# Side-chain replacements in a nanobody against a Zixibacteria AAA domain protein

The target is an AAA domain-containing protein from a candidate division Zixibacteria bacterium.

Target sequence: MQIIALINQKGGVGKTTCAINIGAGLNGLGKRVLLIDLDPQAHLTYSLGIPAHELNNTVYELLKGTVTLKEIIIERNGLSLVPSSLNLSGAE

Starting nanobody, numbered sequentially along its chain, as is the target: QVQLVESGGGVVQAGGSLRLSCAASGSSSTILLMAWYRQAPGNVRRLVAAIEVGNSIPNYEDSVRGRFTISRDNAENTVSLQMNSLKPEDTAIYYCNVIWDDPEDDDFKWSWGQGTQVTVSS

Predicted structure:
Amino acid sequence: MQIIALINQKGGVGKTTCAINIGAGLNGLGKRVLLIDLDPQAHLTYSLGIPAHELNNTVYELLKGTVTLKEIIIERNGLSLVPSSLNLSGAE
Amino acid sequence: QVQLVESGGGVVQAGGSLRLSCAASGSSSTILLMAWYRQAPGNVRRLVAAIEVGNSIPNYEDSVRGRFTISRDNAENTVSLQMNSLKPEDTAIYYCNVIWDDPEDDDFKWSWGQGTQVTVSS
Repeated sequence: MQIIALINQKGGVGKTTCAINIGAGLNGLGKRVLLIDLDPQAHLTYSLGIPAHELNNTVYELLKGTVTLKEIIIERNGLSLVPSSLNLSGAE
Repeated sequence: QVQLVESGGGVVQAGGSLRLSCAASGSSSTILLMAWYRQAPGNVRRLVAAIEVGNSIPNYEDSVRGRFTISRDNAENTVSLQMNSLKPEDTAIYYCNVIWDDPEDDDFKWSWGQGTQVTVSS
């Protein structure tokens, strides 16, 4: 089984929609997809229905070294997500 | 387990160039994404550039777009960052990062290199 990682680092509606649609298409072809949201506004995370502002652990904690990928990955609609955090830009 | 070795950092005048390199090694591991992050004092690591291994699509932070180029050596699991038109604000410790699939426990793993200092003097 092939595994594909897709990264979203800055959001416009078009880039977020493209990442979700490509991920869903690849998953429908039997591939395992990891989506990585590095957007400080968490557009991809919110677009998957995940309230980033309510998460205790996100990519921010991963970058600080206090959690592992396994601890923060969220499964949604057949896709694996590393969720983003508002802490990346302004919550400090 | 994937091991990372970075090289290529140093001191350079503004407007100059450096090339960073990172070699990834580890048996039976599938590397999914290779990236460079940087960390200025008092800040968290922030993405500079990443390359999606499966499709070879590069991603860049806005402030480096057009100046930095990420590339992957097709044979060696080596990622490079060509840094041109360097500015003092590019001064940071640069870290190589990979996301990989551990065949033993079916988990995604995140590995970091030791970091290499880049200093751009004005």

Nothing here is measured in a lab: both the structures and the outcomes are computed predictions.

## Round 1

With isoleucine in place of the binder's Glu52 (CDR2) and threonine in place of Asp107 (CDR3), predicted affinity falls. In the starting design, Glu52 lies against target Leu6 and Ile7 and hydrogen-bonds to the Ile7 backbone, while Asp107 forms a salt bridge with target Lys70. The variant has no reliable predicted arrangement, and the two effects cannot be separated. The start remains the running best.

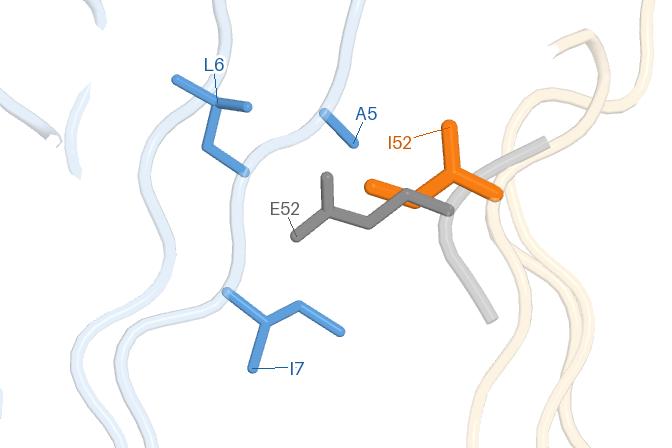
Isoleucine in place of Glu52 near target Ala5, Leu6 and Ile7, with the old side chain gray, the new one orange and target residues blue. In every panel, a dashed line is a polar contact in that particular model; the discussion ignores those that don't recur across predictions.

## Round 2

Tryptophan goes in place of Phe108 in CDR3, and predicted affinity falls. The phenyl ring sits among target Ile3, Arg32, Leu34 and Ile73, a largely hydrophobic patch. The larger indole may fit poorly, though the new complex is too uncertain to show how. Phe108 stays.

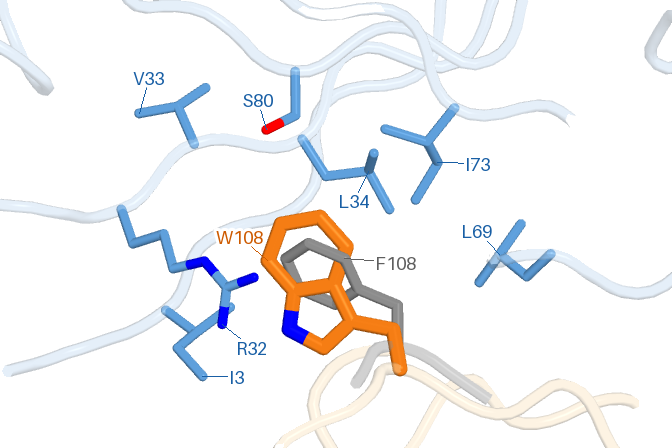
Tryptophan in place of Phe108, with target Ile3, Arg32, Leu34 and Ile73.

## Round 3

Tyrosine in place of Asn59 (CDR2), together with phenylalanine in place of Lys109 (CDR3), makes predicted affinity fall. Asn59 rests on target Ile7, and Lys109 only grazes target Leu69. Aromatic rings could in principle cover these hydrophobic residues, but no dependable binding geometry emerges. Neither replacement is kept.

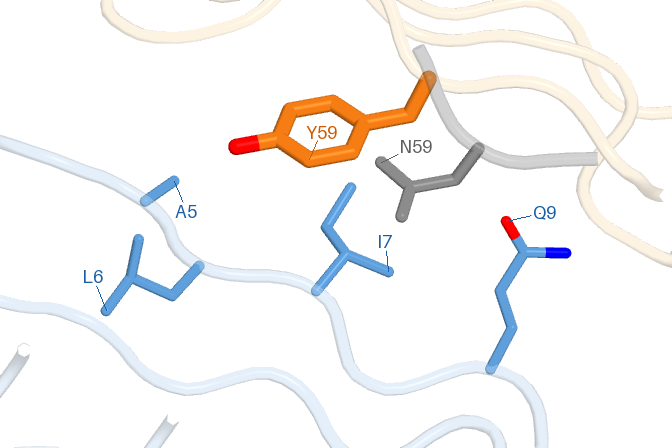
Tyrosine in place of Asn59, near target Ile7 and Gln9.

## Round 4

With leucine in place of Asp101 in CDR3, predicted affinity rises. Both side chains contact target Ile3, so the likely difference is chemical. Holding a carboxylate against a hydrocarbon costs it favorable contact with water, whereas leucine benefits from burial. This becomes the running best.

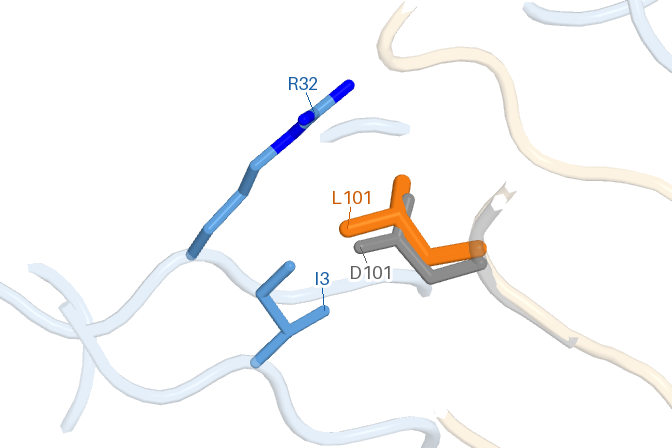
Leucine in place of Asp101, beside target Ile3 and Arg32.

## Round 5

Next comes tryptophan in place of the new Leu101, and predicted affinity rises. The indole keeps the contact with target Ile3 and also reaches target Arg32. A broad aromatic face can cover a hydrophobic side chain while lying along an arginine, which plausibly explains the gain. Trp101 is carried forward.

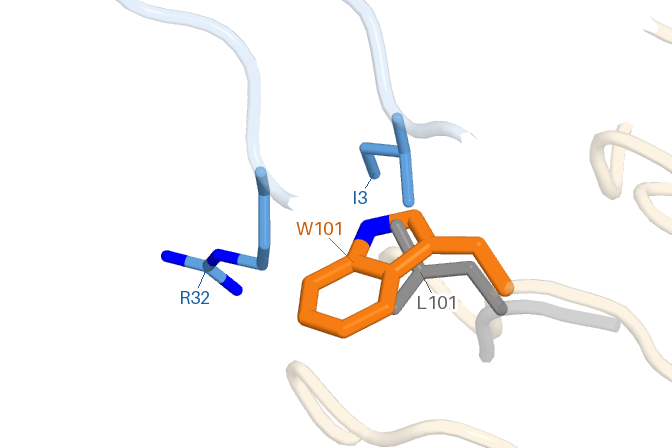
Tryptophan in place of Leu101, beside target Ile3 and Arg32.

## Round 6

Histidine in place of Asn55 and threonine in place of Asn59, both in CDR2, leave predicted affinity about level. Asn55 only brushes target Leu6, and histidine finds no lasting partner. Position 59 shifts from target Ile7 to Gln9. Binder Leu33 picks up target Ala5, while binder Glu52 loses its packing against Ile7. These small exchanges seem to cancel, and the running best stands.

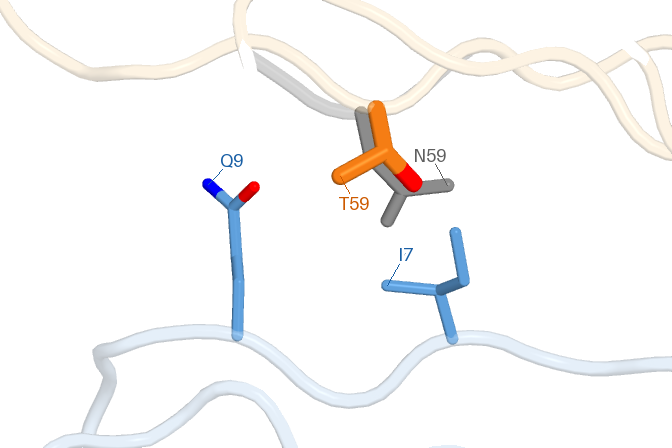
Threonine in place of Asn59, with target Ile7 and Gln9.

## Round 7

This round puts isoleucine in place of the binder's Glu52 on its own. Predicted affinity falls sharply, and the nanobody can no longer be placed with confidence. Glutamate lies along target Leu6 and Ile7, offering a polar tip to the strand's backbone. A shorter, branched hydrocarbon probably suits that setting poorly, despite the hydrophobic neighbors. Glu52 stays.

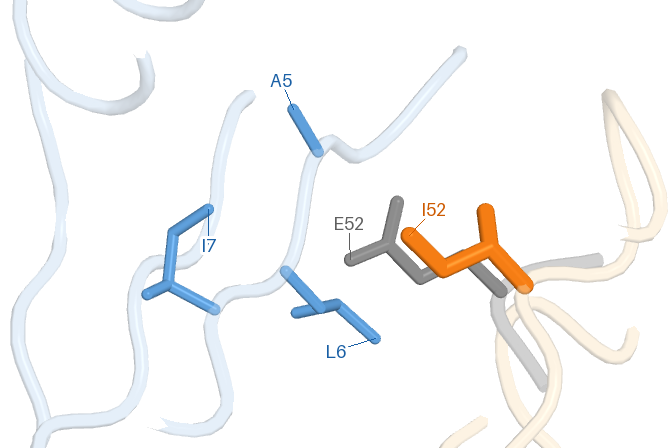
Isoleucine in place of Glu52, near target Ala5, Leu6 and Ile7.

## Round 8

Given glutamine in place of Leu32 (CDR1) and threonine in place of Asp107, the binder's predicted affinity falls. Leucine sits against target Ile3, whereas glutamine only skims Ile3 and Ile4. Threonine gives up the salt bridge to target Lys70, and binder Glu52 loses its packing on target Ile7. Weaker hydrophobic cover of Ile3 is a plausible cause, but this pair does not isolate it. Both are dropped.

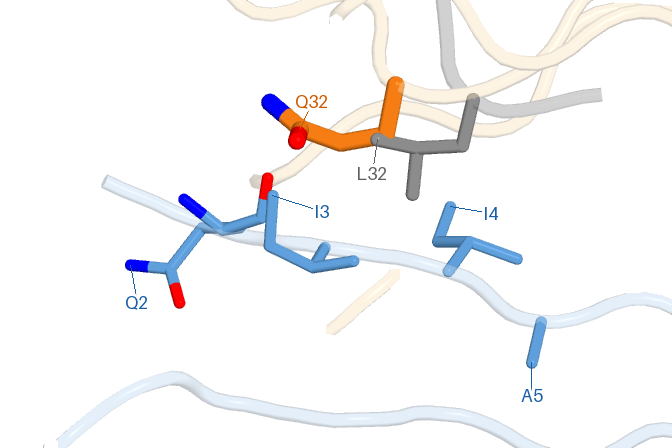
Glutamine in place of Leu32, near target Ile3 and Ile4.

## Round 9

The binder gets glutamine in place of Asn59 and asparagine in place of Phe108. Predicted affinity falls steeply, with no trustworthy model of the complex. Asn59 contacts target Ile7, and Phe108 covers the patch around target Ile3, Leu34 and Ile73. Swapping that ring for a small amide looks like the costlier replacement, although glutamine could contribute. The running best is unchanged.

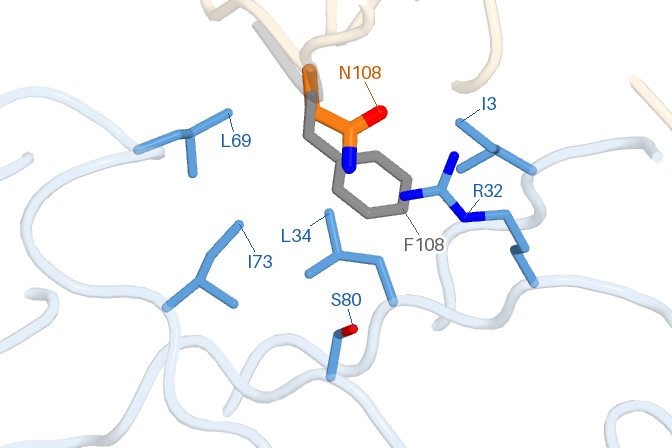
Asparagine in place of Phe108, with target Ile3, Arg32, Leu34 and Ile73.

## Round 10

Phenylalanine in place of Leu33 in CDR1 brings a large fall in predicted affinity. Leucine nestles against target Ile7, and the variant settles into no convincing binding position. Both residues are hydrophobic, so shape is the likely issue: a rigid ring may not fit against this strand. Leu33 is retained.

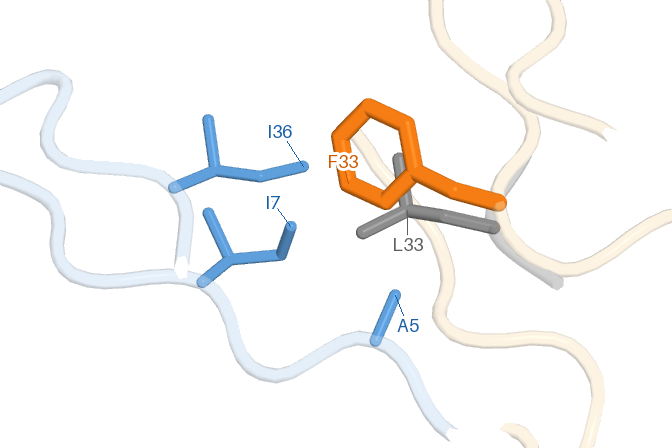
Phenylalanine in place of Leu33, near target Ala5, Ile7 and Ile36.

## Round 11

With threonine in place of Asp107 and aspartate in place of Trp110, both in CDR3, predicted affinity rises. Trp110 lies across the target's helical residues Leu62, Leu63 and Leu69. Aspartate keeps only Leu69, but also hydrogen-bonds to its backbone. Thr107 makes just a glancing contact with target Lys70, without the salt bridge.

In the binder's framework, Arg45 gains a backbone-to-backbone hydrogen bond with target Leu63, and Arg46 gains packing and a backbone hydrogen bond at target Ala91. Binder Trp101 loses target Arg32. Removing the bulky indole at 110 may let the framework settle closer, but the gain belongs to the pair, and both enter the running best.

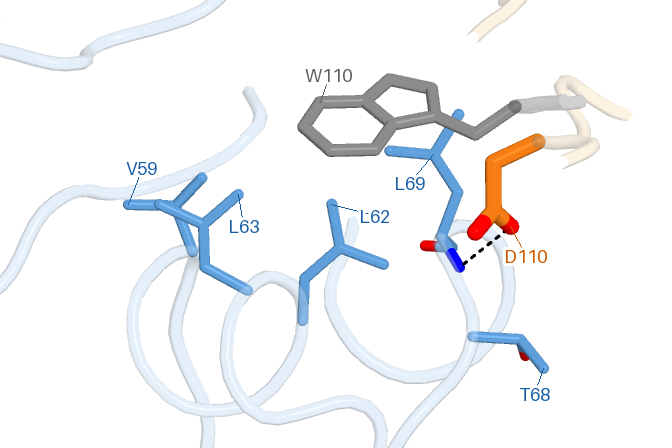
Aspartate in place of Trp110, with target Leu62, Leu63 and Leu69.

## Round 12

Putting tryptophan in place of the binder's Leu32 makes predicted affinity fall. The ring contacts target Ile3, as leucine does. Binder Ile99 gains target Leu34 and binder Trp101 regains target Arg32, but binder Glu52 and Arg46 lose hydrogen bonds to the backbones of target Ile7 and Glu92, respectively. The extra bulk may nudge the whole interface out of register. Leu32 stays.

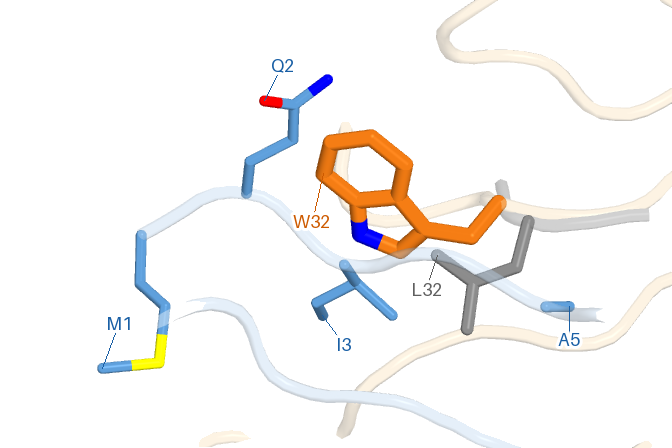
Tryptophan in place of Leu32, near target Ile3 and Ala5.

## Round 13

Isoleucine in place of the binder's Glu52 is tried on the current running best, and predicted affinity falls. Here the contacts can be read: isoleucine touches target Ala5, giving up Leu6 and the Ile7 backbone hydrogen bond. Binder Arg46 also loses its bond to target Glu92. Gains elsewhere, including a salt bridge from binder Asp105 to target Lys70, apparently do not compensate. The replacement is discarded.

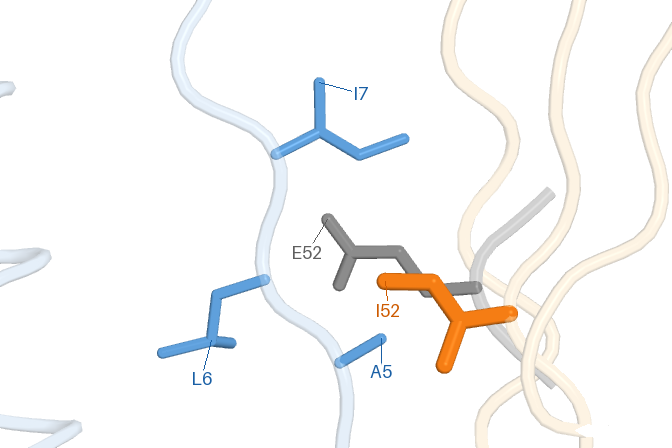
Isoleucine in place of Glu52, with target Ala5, Leu6 and Ile7.

## Round 14

Predicted affinity barely moves with methionine in place of Ile99 in CDR3. Either side chain contacts target Ile36 and Leu69, which suggests the site accepts both hydrophobic shapes. Binder Trp101 and Phe108 gain some packing, while binder Leu33 and Arg46 lose contacts. The running best keeps Ile99.

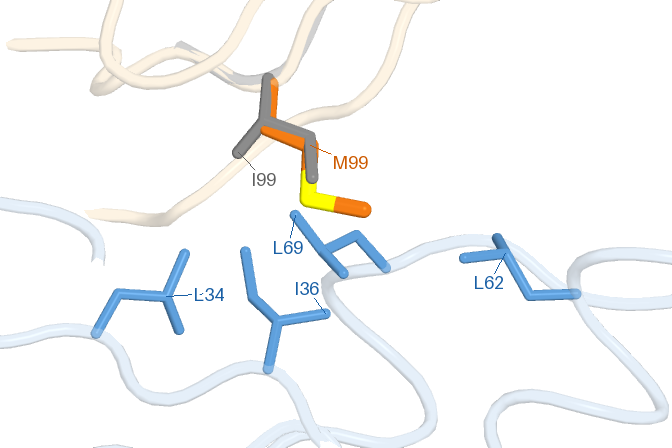
Methionine in place of Ile99, with target Ile36 and Leu69.

## Round 15

Methionine in place of the binder's Ile99 now comes with tryptophan in place of Phe108, and predicted affinity falls. Methionine holds the same partners and is neutral alone, which points to tryptophan. The indole spreads to target Gln2, Ile4, Val33 and Leu69 and hydrogen-bonds to Ser80, but leaves Ile3. Binder Glu52, Asp106 and Trp112 lose interactions with target Ile7, Arg32 and Leu63, respectively. The big ring seems to win local contacts at the expense of the wider fit, so neither replacement is kept.

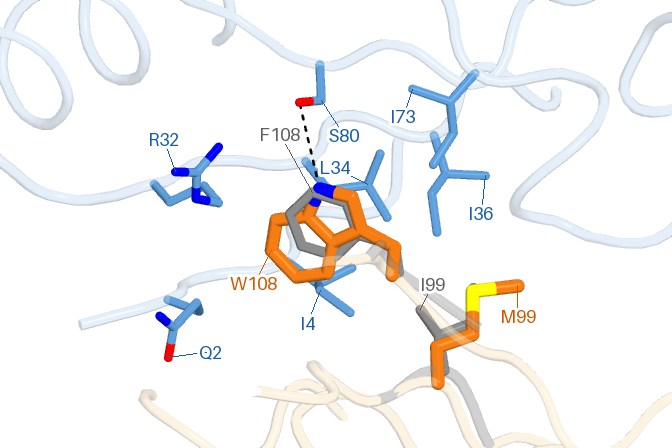
Tryptophan in place of Phe108 and methionine in place of Ile99, with target Arg32, Leu34, Ile36, Ile73 and Ser80.

## Round 16

With arginine in place of the binder's Glu52, predicted affinity is essentially unchanged. Arginine keeps target Leu6 but lacks the Ile7 backbone hydrogen bond. Elsewhere, binder Asn59 gains a hydrogen bond to target Gln9, and binder Asp106 loses its salt bridge to target Arg32. Neither the negative charge nor the bond to Ile7 appears essential. What glutamate and arginine share, and isoleucine lacks, is a long, flexible chain with a polar end. Glu52 remains in the running best.

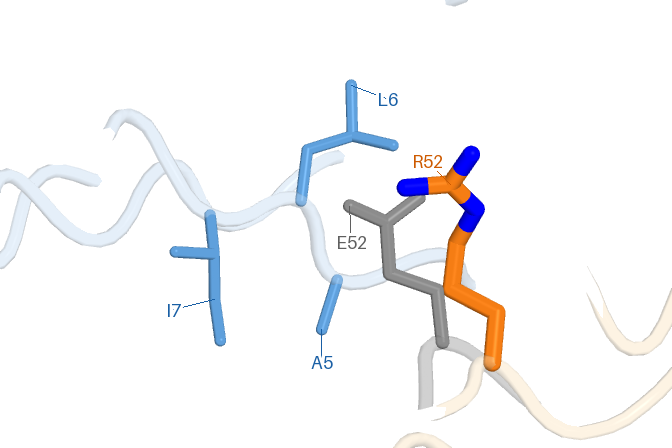
Arginine in place of Glu52, near target Ala5, Leu6 and Ile7.

## Round 17

The binder takes isoleucine in place of Leu32 and tyrosine in place of Phe108, and predicted affinity rises. Ile32 keeps target Ile3 and adds Ala5 and Leu34. Tyr108 has the same partners as phenylalanine: target Ile3, Arg32, Leu34, Ile73 and Ser80. Binder Leu33 and Glu52 also reach target Ala5, and binder Trp101 regains target Arg32, though binder Asp106 loses its bonds to that arginine. Closer packing over the target's strands is a reasonable explanation, but neither replacement is tested alone. Both are carried forward.

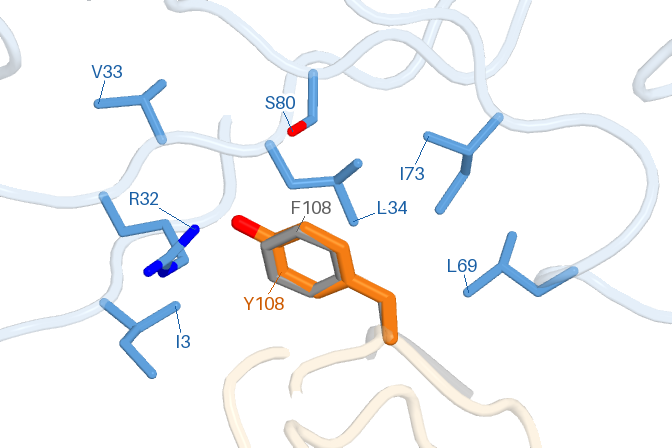
Tyrosine in place of Phe108, with target Ile3, Arg32, Leu34, Ile73 and Ser80.

## Round 18

Aspartate in place of the binder's Thr107 restores the starting residue, and predicted affinity falls. Threonine hardly meets target Lys70, whereas aspartate lies against it and forms a salt bridge. However, binder Asp105 loses its own bridge to that lysine, and binder Arg46 loses its hydrogen bond to target Glu92. The two aspartates probably compete for one partner, so the added charge mostly exchanges one bridge for another. Thr107 stays.

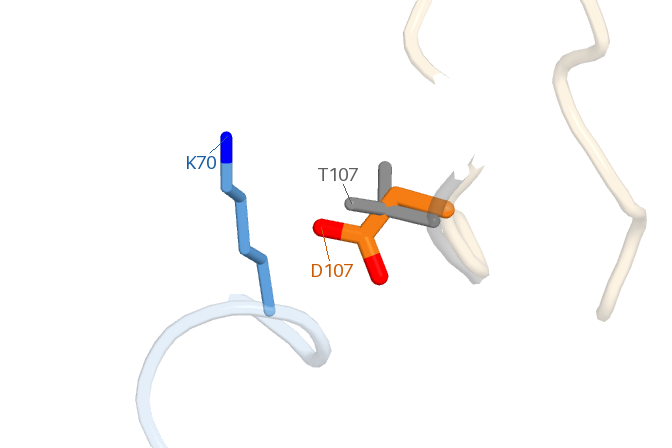
Aspartate in place of Thr107, beside target Lys70.

## The final design and the target's preferences

The best design overall comes from round 17 and differs from the start by Ile32, Trp101, Thr107, Tyr108 and Asp110. Its predicted affinity is far higher, and its interface is modelled with confidence.

Final sequence: QVQLVESGGGVVQAGGSLRLSCAASGSSSTIILMAWYRQAPGNVRRLVAAIEVGNSIPNYEDSVRGRFTISRDNAENTVSLQMNSLKPEDTAIYYCNVIWWDPEDDTYKDSWGQGTQVTVSS

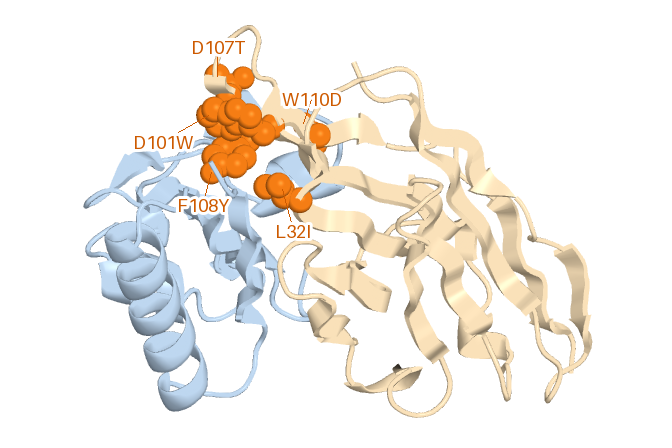
The whole final complex, with the target pale blue, the binder pale orange and side chains that differ from the start as orange spheres.

The predictions favor close hydrophobic cover of the target's strand residues Ile3, Ala5, Ile7 and Leu34. On the binder, that means compact aliphatic residues at 32 and 33, isoleucine or methionine at 99, tryptophan at 101 spanning target Ile3 and Arg32, and tyrosine or phenylalanine at 108. Binder position 52, beside target Leu6, does best with a long side chain ending in a polar group.

At the target's helices, the favored design has binder Asp110 bonding to the Leu69 backbone and binder Asp105 pairing with Lys70, with neutral threonine at 107. The binder's framework contributes too: Tyr37, Arg45 and Trp112 meet target Leu63, and Leu47 covers target Gln9 and Leu38.

The predictions argue against tryptophan at binder positions 32 and 108, phenylalanine at 33, isoleucine at 52, and aspartate at 101 or, in the final design, at 107. Glutamine at 32 and asparagine at 108 also look unfavorable, though each is seen only alongside another replacement.